The target is a SnoaL-like domain-containing protein from Elstera: MTSVPPIDPFQRYLENLTAETVPHLAELVAGDVRFIDPFHDVSGIAATERVFAAIFVSLKNVRFTVIDKAWSGNAWYLRWRFEAERPQGGQILAFDGMSELYFDADNRVRLYRDHWDAATGFYEKLPVLGWVLRLLRRKIASAA

The starting antibody Fv, with its heavy chain (HC) and light chain (LC) each numbered sequentially: VH: QVQLVESGPGRVKPSQTLSLTCTVSGDSNSFKGSSWNWIRQPAGKELEWIGRIYSEGSEYYNPSLKSRVTISVDRSKNEFSLTLNSVTAADTAVYFCGRYSLQDADYYWGQGTLVTVSS VL: AIQMTQSPSTLSASVGDRVTITCRASQDIRSNLAWYQQKPGKAPKLLIYDADTLKSGVPTRFSGSGSGTEFTLTISSLQPDDFASYYCQQLGRPWTFGRGTKVEIK

Nothing here rests on a binding measurement, and every structure and outcome is a prediction.

## Design 1: HC 31 and 101

With serine in place of HC Phe31 in CDR-H1 and threonine in place of HC Ser101 in CDR-H3, predicted affinity fell sharply. Neither residue at HC 31 made steady contact with the target, and threonine only grazed the target's Glu27, as serine had. The contacts did not explain the loss, and the starting Fv remained the parent.

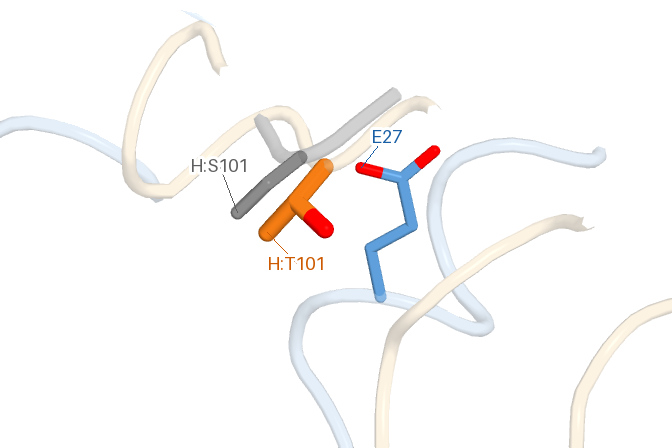
Threonine in place of HC Ser101 beside Glu27, with the old side chain gray, the new one orange and target residues blue. Only one of the repeated predictions is pictured each time, with dashes for its possible hydrogen bonds; the text follows the consensus of the predictions, so the two can differ.

## Design 2: HC 55 and 56

Aspartate in place of HC Ser55 and methionine in place of HC Glu56, both in CDR-H2, left computed binding about level. The aspartate turned a glancing contact with the target's Arg108 into a salt bridge. Methionine kept the glutamate's packing against target Ile45, reached Gly31 and Arg108, and removed a negative charge near Glu49. Exposed salt bridges often barely repay the cost of shedding water, which may have limited the benefit. Neither replacement was kept.

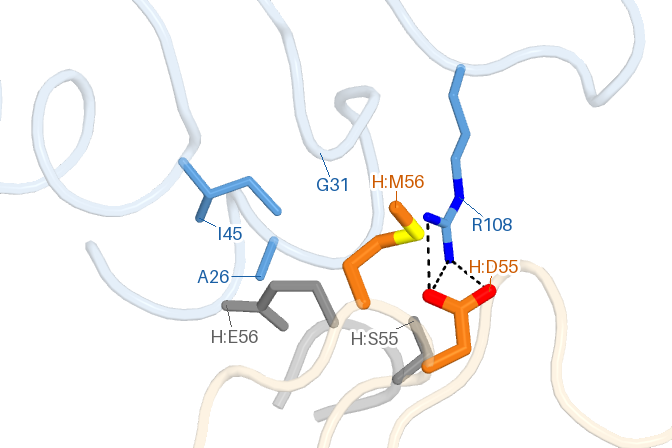
Aspartate at HC 55 and methionine at HC 56, with target Gly31, Ile45 and Arg108.

## Design 3: HC 56, 101 and 102

This design had serine in place of HC Glu56, threonine in place of HC Ser101 and tyrosine in place of HC Leu102, and it ranked alongside the parent. Tyrosine preserved the leucine's backbone hydrogen bonds to the target's Arg12 and Glu27 and its packing against Tyr13, Glu27 and Leu28. It also reached Pro9 and hydrogen-bonded to the Tyr13 backbone. The short serine largely let go of target Ile45, while threonine still skimmed Glu27. Gains and losses may have cancelled, and the parent stood.

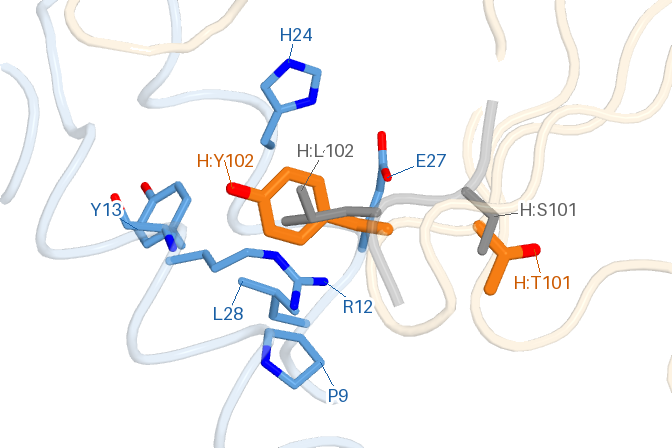
Tyrosine at HC 102 and threonine at HC 101, near target Arg12, Tyr13, Glu27 and Leu28.

## Design 4: HC 54 and 100

Phenylalanine in place of both HC Tyr54 and HC Tyr100 made little difference to the modelled interaction. Without its hydroxyl, HC 54 lost hydrogen bonds to the target's His24 and the Pro23 backbone, though the ring still lay against Ala26 and Glu27. HC 100 no longer rested on His24 and Glu27, but HC Leu102 picked up packing with His24. The hydroxyls therefore seemed dispensable in this setting. The parent was unchanged.

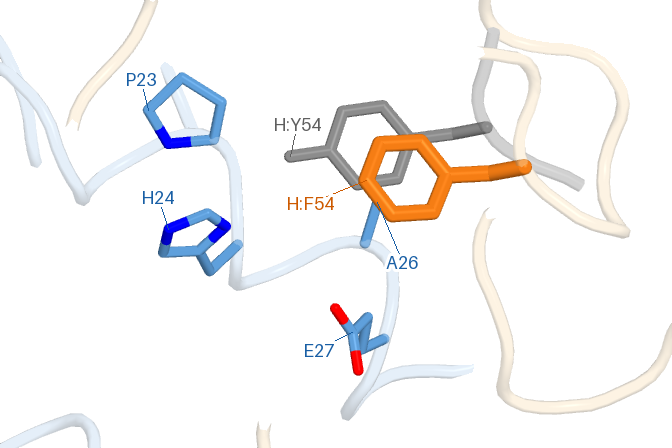
Phenylalanine in place of HC Tyr54, with target Pro23, His24, Ala26 and Glu27.

## Design 5: HC 33 and 101

Proline in place of HC Gly33, together with glycine in place of HC Ser101, was predicted to impair binding. Proline pressed against the target's Arg108, which Gly33 had only brushed, but neighbouring HC Lys32 lost its salt bridge to target Asp106. HC 101 stayed at the fringe of Glu27. Stiffening CDR-H1 or loosening CDR-H3 could each have been responsible, and both replacements were dropped.

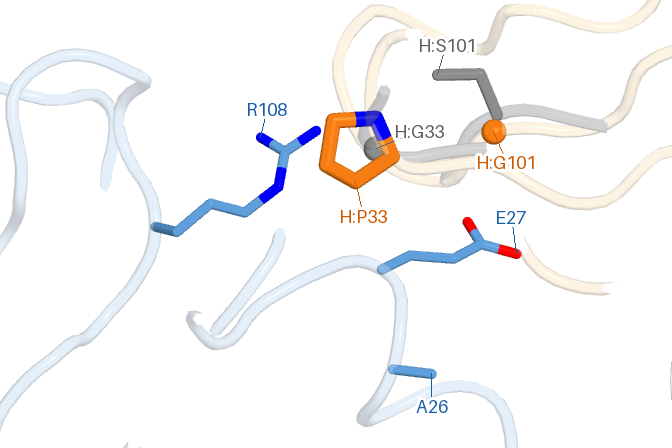
Proline at HC 33 and glycine at HC 101, with target Ala26, Glu27 and Arg108.

## Design 6: HC 102 and 104, LC 91

Tyrosine went in place of HC Leu102, lysine in place of HC Asp104 and asparagine in place of LC Leu91 in CDR-L3. Predicted affinity rose. The tyrosine retained the leucine's contacts, adding packing against the target's His24 and a hydrogen bond to the Tyr13 backbone. LC 91 kept its backbone hydrogen bond to His24, although HC Tyr54 lost its bond to that residue. HC 104 had no steady target contact before or after.

A large ring with a polar tip plausibly suited this partly polar surface, but tyrosine had brought no net gain in design 3, so it could not take sole credit. This design became the parent.

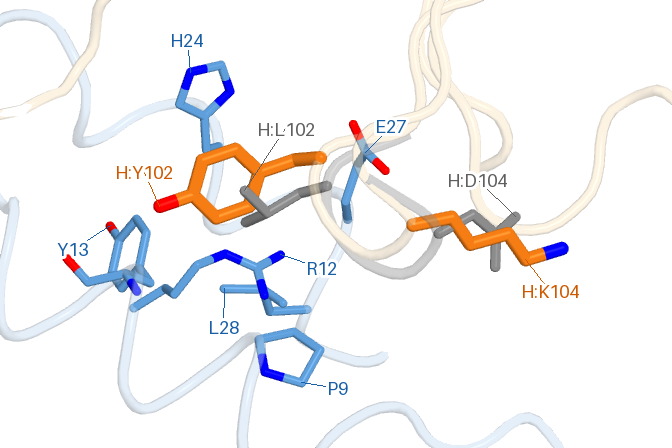
Tyrosine at HC 102 and lysine at HC 104, with target Arg12, Tyr13, His24, Glu27 and Leu28.

## Design 7: HC 56 and LC 95

The modelled interaction grew stronger with serine in place of HC Glu56 and leucine in place of LC Trp95. Serine traded packing against the target's Ile45 for faint contact with Ala26 and Ile45, and neither residue at LC 95 steadily touched the target. Elsewhere, LC Asn32 gained packing against target Asn16, while LC Asp28 lost a salt bridge to Arg63. These shifts offered no clear explanation, though a smaller side chain at LC 95 might have let the loops settle differently. Both replacements were carried forward.

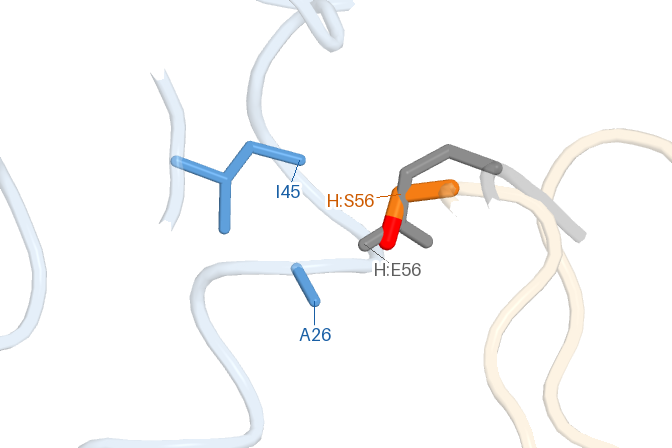
Serine in place of HC Glu56, near target Ala26 and Ile45.

## Design 8: LC 32 and 91

Tyrosine in place of LC Asn32 in CDR-L1, with glutamine in place of LC Asn91, sent computed binding steeply down. Asn32 had hydrogen-bonded to the backbone of the target's Asn16. Tyrosine gave up that bond, although it packed against Asn16, Thr21 and His24. Glutamine kept the backbone bond from LC 91 to His24. Extra ring contact may have been poor compensation for a well-placed small amide, though the longer glutamine could also have contributed. The parent was retained.

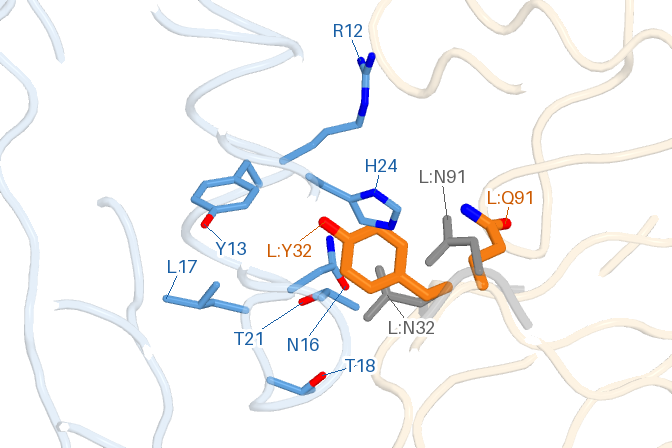
Tyrosine at LC 32 and glutamine at LC 91, with target Asn16, Thr21 and His24.

## Design 9: HC 101 and LC 92

With asparagine in place of HC Ser101 and histidine in place of LC Gly92, the design ranked far worse. Ser101 had grazed the target's Glu27, and Gly92 had lain at the edge of Glu20 and Thr21. The new complex could not be modelled reliably, so its contacts were unknown. Histidine may have lacked room where glycine sat, and the design was set aside.

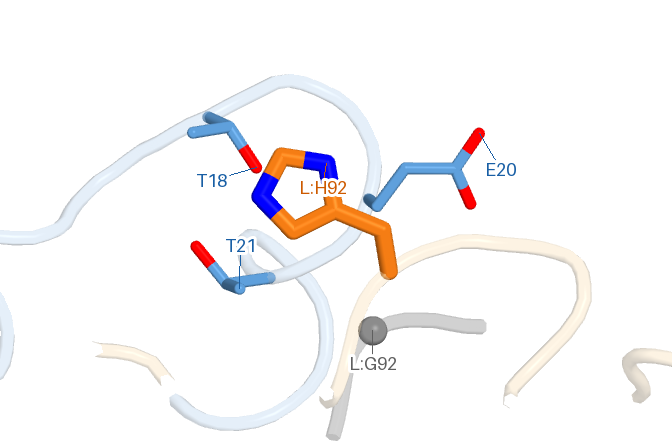
Histidine in place of LC Gly92, with target Thr18, Glu20 and Thr21.

## Design 10: HC 31 and LC 93

Serine in place of HC Phe31 and tyrosine in place of LC Arg93 were predicted to improve binding. Where phenylalanine had made no steady contact, the serine's backbone hydrogen-bonded to the target's Arg108. Tyrosine kept the arginine's main-chain hydrogen bond with target Glu20 and its packing against Pro23, a good partner for an aromatic ring. The same serine had been part of the large loss in design 1, so either its effect depended on context or tyrosine outweighed it. This became the new parent.

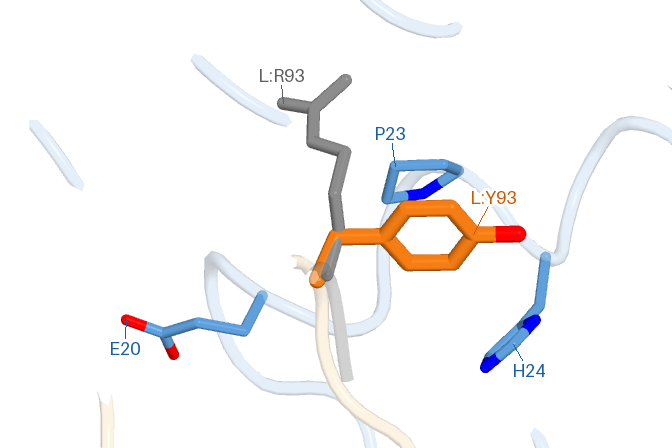
Tyrosine in place of LC Arg93, with target Glu20, Pro23 and His24.

## Design 11: HC 101 and 103

Predicted affinity held steady with threonine in place of HC Ser101 and serine in place of HC Gln103. Like glutamine, the serine lay against the target's Pro9 and bonded through its backbone to Glu27, and it added a backbone bond to Arg12. Threonine remained marginal to Glu27. HC 103 seemed to act mainly through its main chain, and neither replacement was adopted.

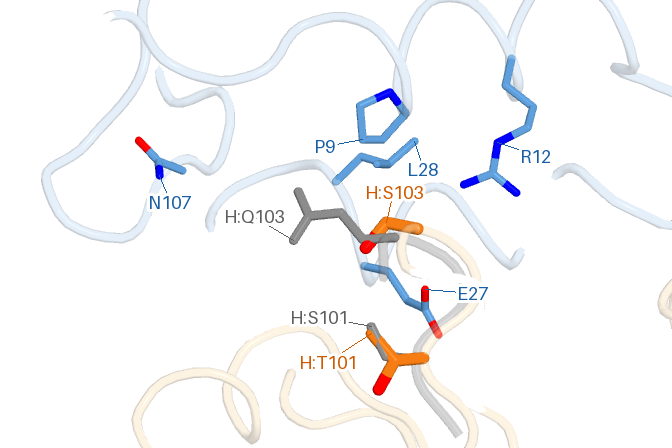
Serine at HC 103 and threonine at HC 101, with target Pro9, Arg12 and Glu27.

## Design 12: HC 58 and LC 92

Glutamate in place of HC Ser58 and leucine in place of LC Gly92 made the modelled interaction much weaker. Ser58 had lightly touched the target's Ala26 and Ile45, and Gly92 its Glu20 and Thr21. No dependable binding geometry emerged. Crowding at LC 92 was again a candidate, though the added HC charge could not be excluded. The parent stayed.

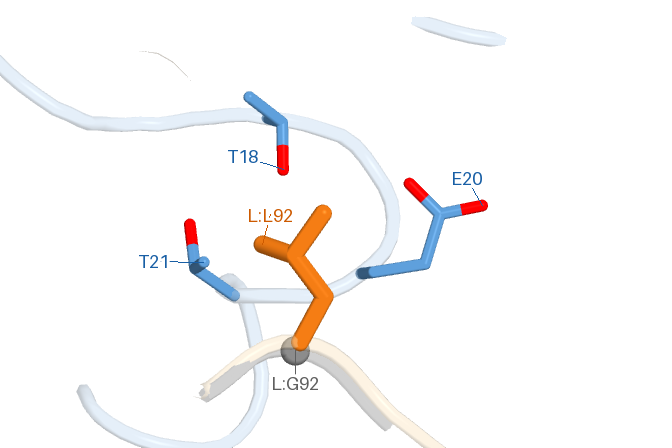
Leucine in place of LC Gly92, with target Thr18, Glu20 and Thr21.

## Design 13: HC 32 and 101

Serine in place of HC Lys32, paired with threonine in place of HC Ser101, scarcely moved computed binding. In this parent the lysine only brushed the target's Arg108, so it had little to lose. Serine nestled against target Asp106 and hydrogen-bonded to its backbone, while threonine skimmed Glu27. The pair was not kept.

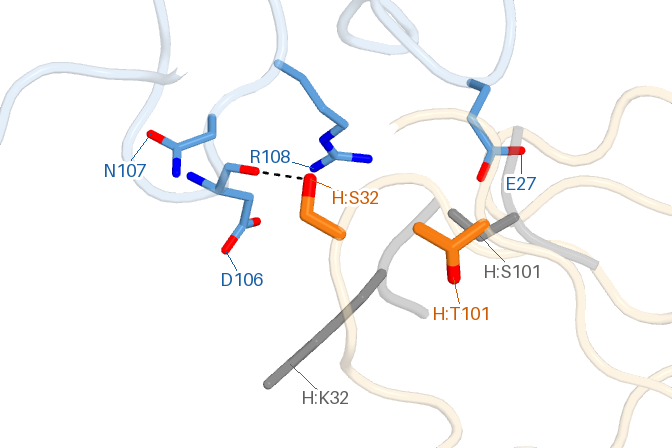
Serine at HC 32 and threonine at HC 101, with target Glu27, Asp106 and Arg108.

## Design 14: LC 91 and 92

With aspartate in place of LC Asn91 and glutamate in place of LC Gly92, predicted affinity dropped a long way. In the parent, Asn91 bonded to the target's His24 through both backbone and side chain. The new complex was too uncertain for its contacts to be read. Acids near target Glu20 might have been repelled, but histidine, leucine and glutamate at LC 92 had all accompanied large losses, suggesting a need for glycine's small size or flexibility. The design was discarded.

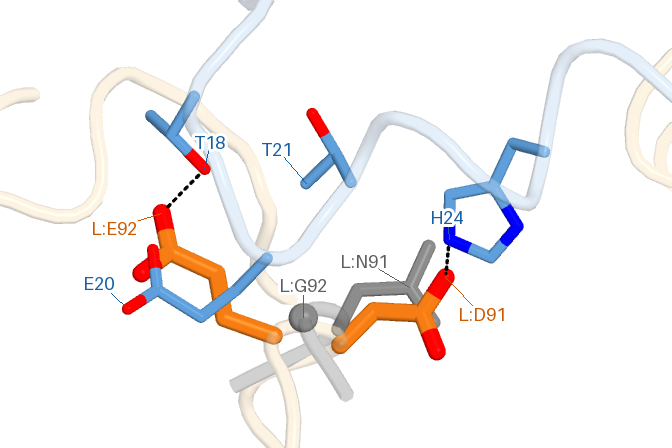
Aspartate at LC 91 and glutamate at LC 92, with target Glu20, Thr21 and His24.

## Design 15: HC 33 and 101

Serine in place of HC Gly33 and threonine in place of HC Ser101 left the ranking essentially unchanged. HC 33 now brushed the target's Glu27 and Asp106 rather than Glu27 and Arg108, and HC 101 remained peripheral. HC Tyr102 lost its packing against target Tyr13 and His24 at no evident net cost. The parent was kept.

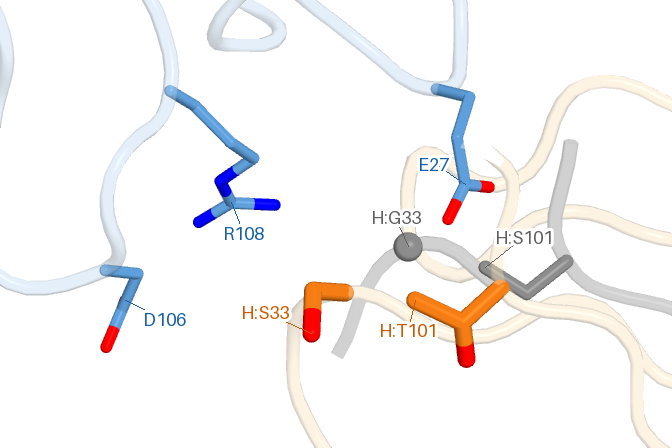
Serine at HC 33 and threonine at HC 101, with target Glu27, Asp106 and Arg108.

## What the predictions favor

Design 10 was the best overall, ranking far above the start with a confidently modelled interface. It carried HC Ser31, Ser56, Tyr102 and Lys104, and LC Asn91, Tyr93 and Leu95.

Its sequence was: VH: QVQLVESGPGRVKPSQTLSLTCTVSGDSNSSKGSSWNWIRQPAGKELEWIGRIYSSGSEYYNPSLKSRVTISVDRSKNEFSLTLNSVTAADTAVYFCGRYSYQKADYYWGQGTLVTVSS VL: AIQMTQSPSTLSASVGDRVTITCRASQDIRSNLAWYQQKPGKAPKLLIYDADTLKSGVPTRFSGSGSGTEFTLTISSLQPDDFASYYCQQNGYPLTFGRGTKVEIK

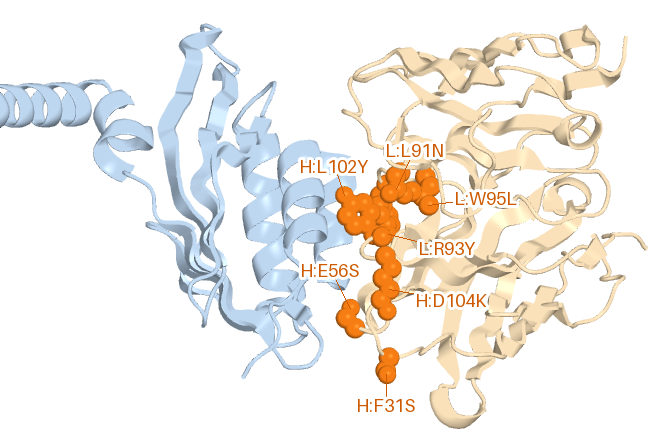
The whole final complex, with the target pale blue, the binder pale orange and side chains that differ from the start as orange spheres.

The predictions favored a binder that gripped the target's helical surface from Pro9 to Glu27, often through main-chain hydrogen bonds. HC 102 and 103 held Arg12 and Glu27 this way, and LC 93 held Glu20. Aromatic rings suited HC 54, HC 102 and LC 93, against target Ala26, Tyr13 and Pro23 respectively. Small amides suited LC 32 and 91, beside target Asn16 and His24. LC Asp50 and Asp28 paired with target Arg12 and Arg63, though their importance was untested.

The models argued against giving LC 92 a sizeable side chain, enlarging LC 32 and 91 together, or combining proline at HC 33 with glycine at HC 101. Extra side-chain contacts around target Asp106 and Arg108 brought no predicted gain. Because replacements always came in groups, these preferences apply more firmly to the combinations than to any single residue.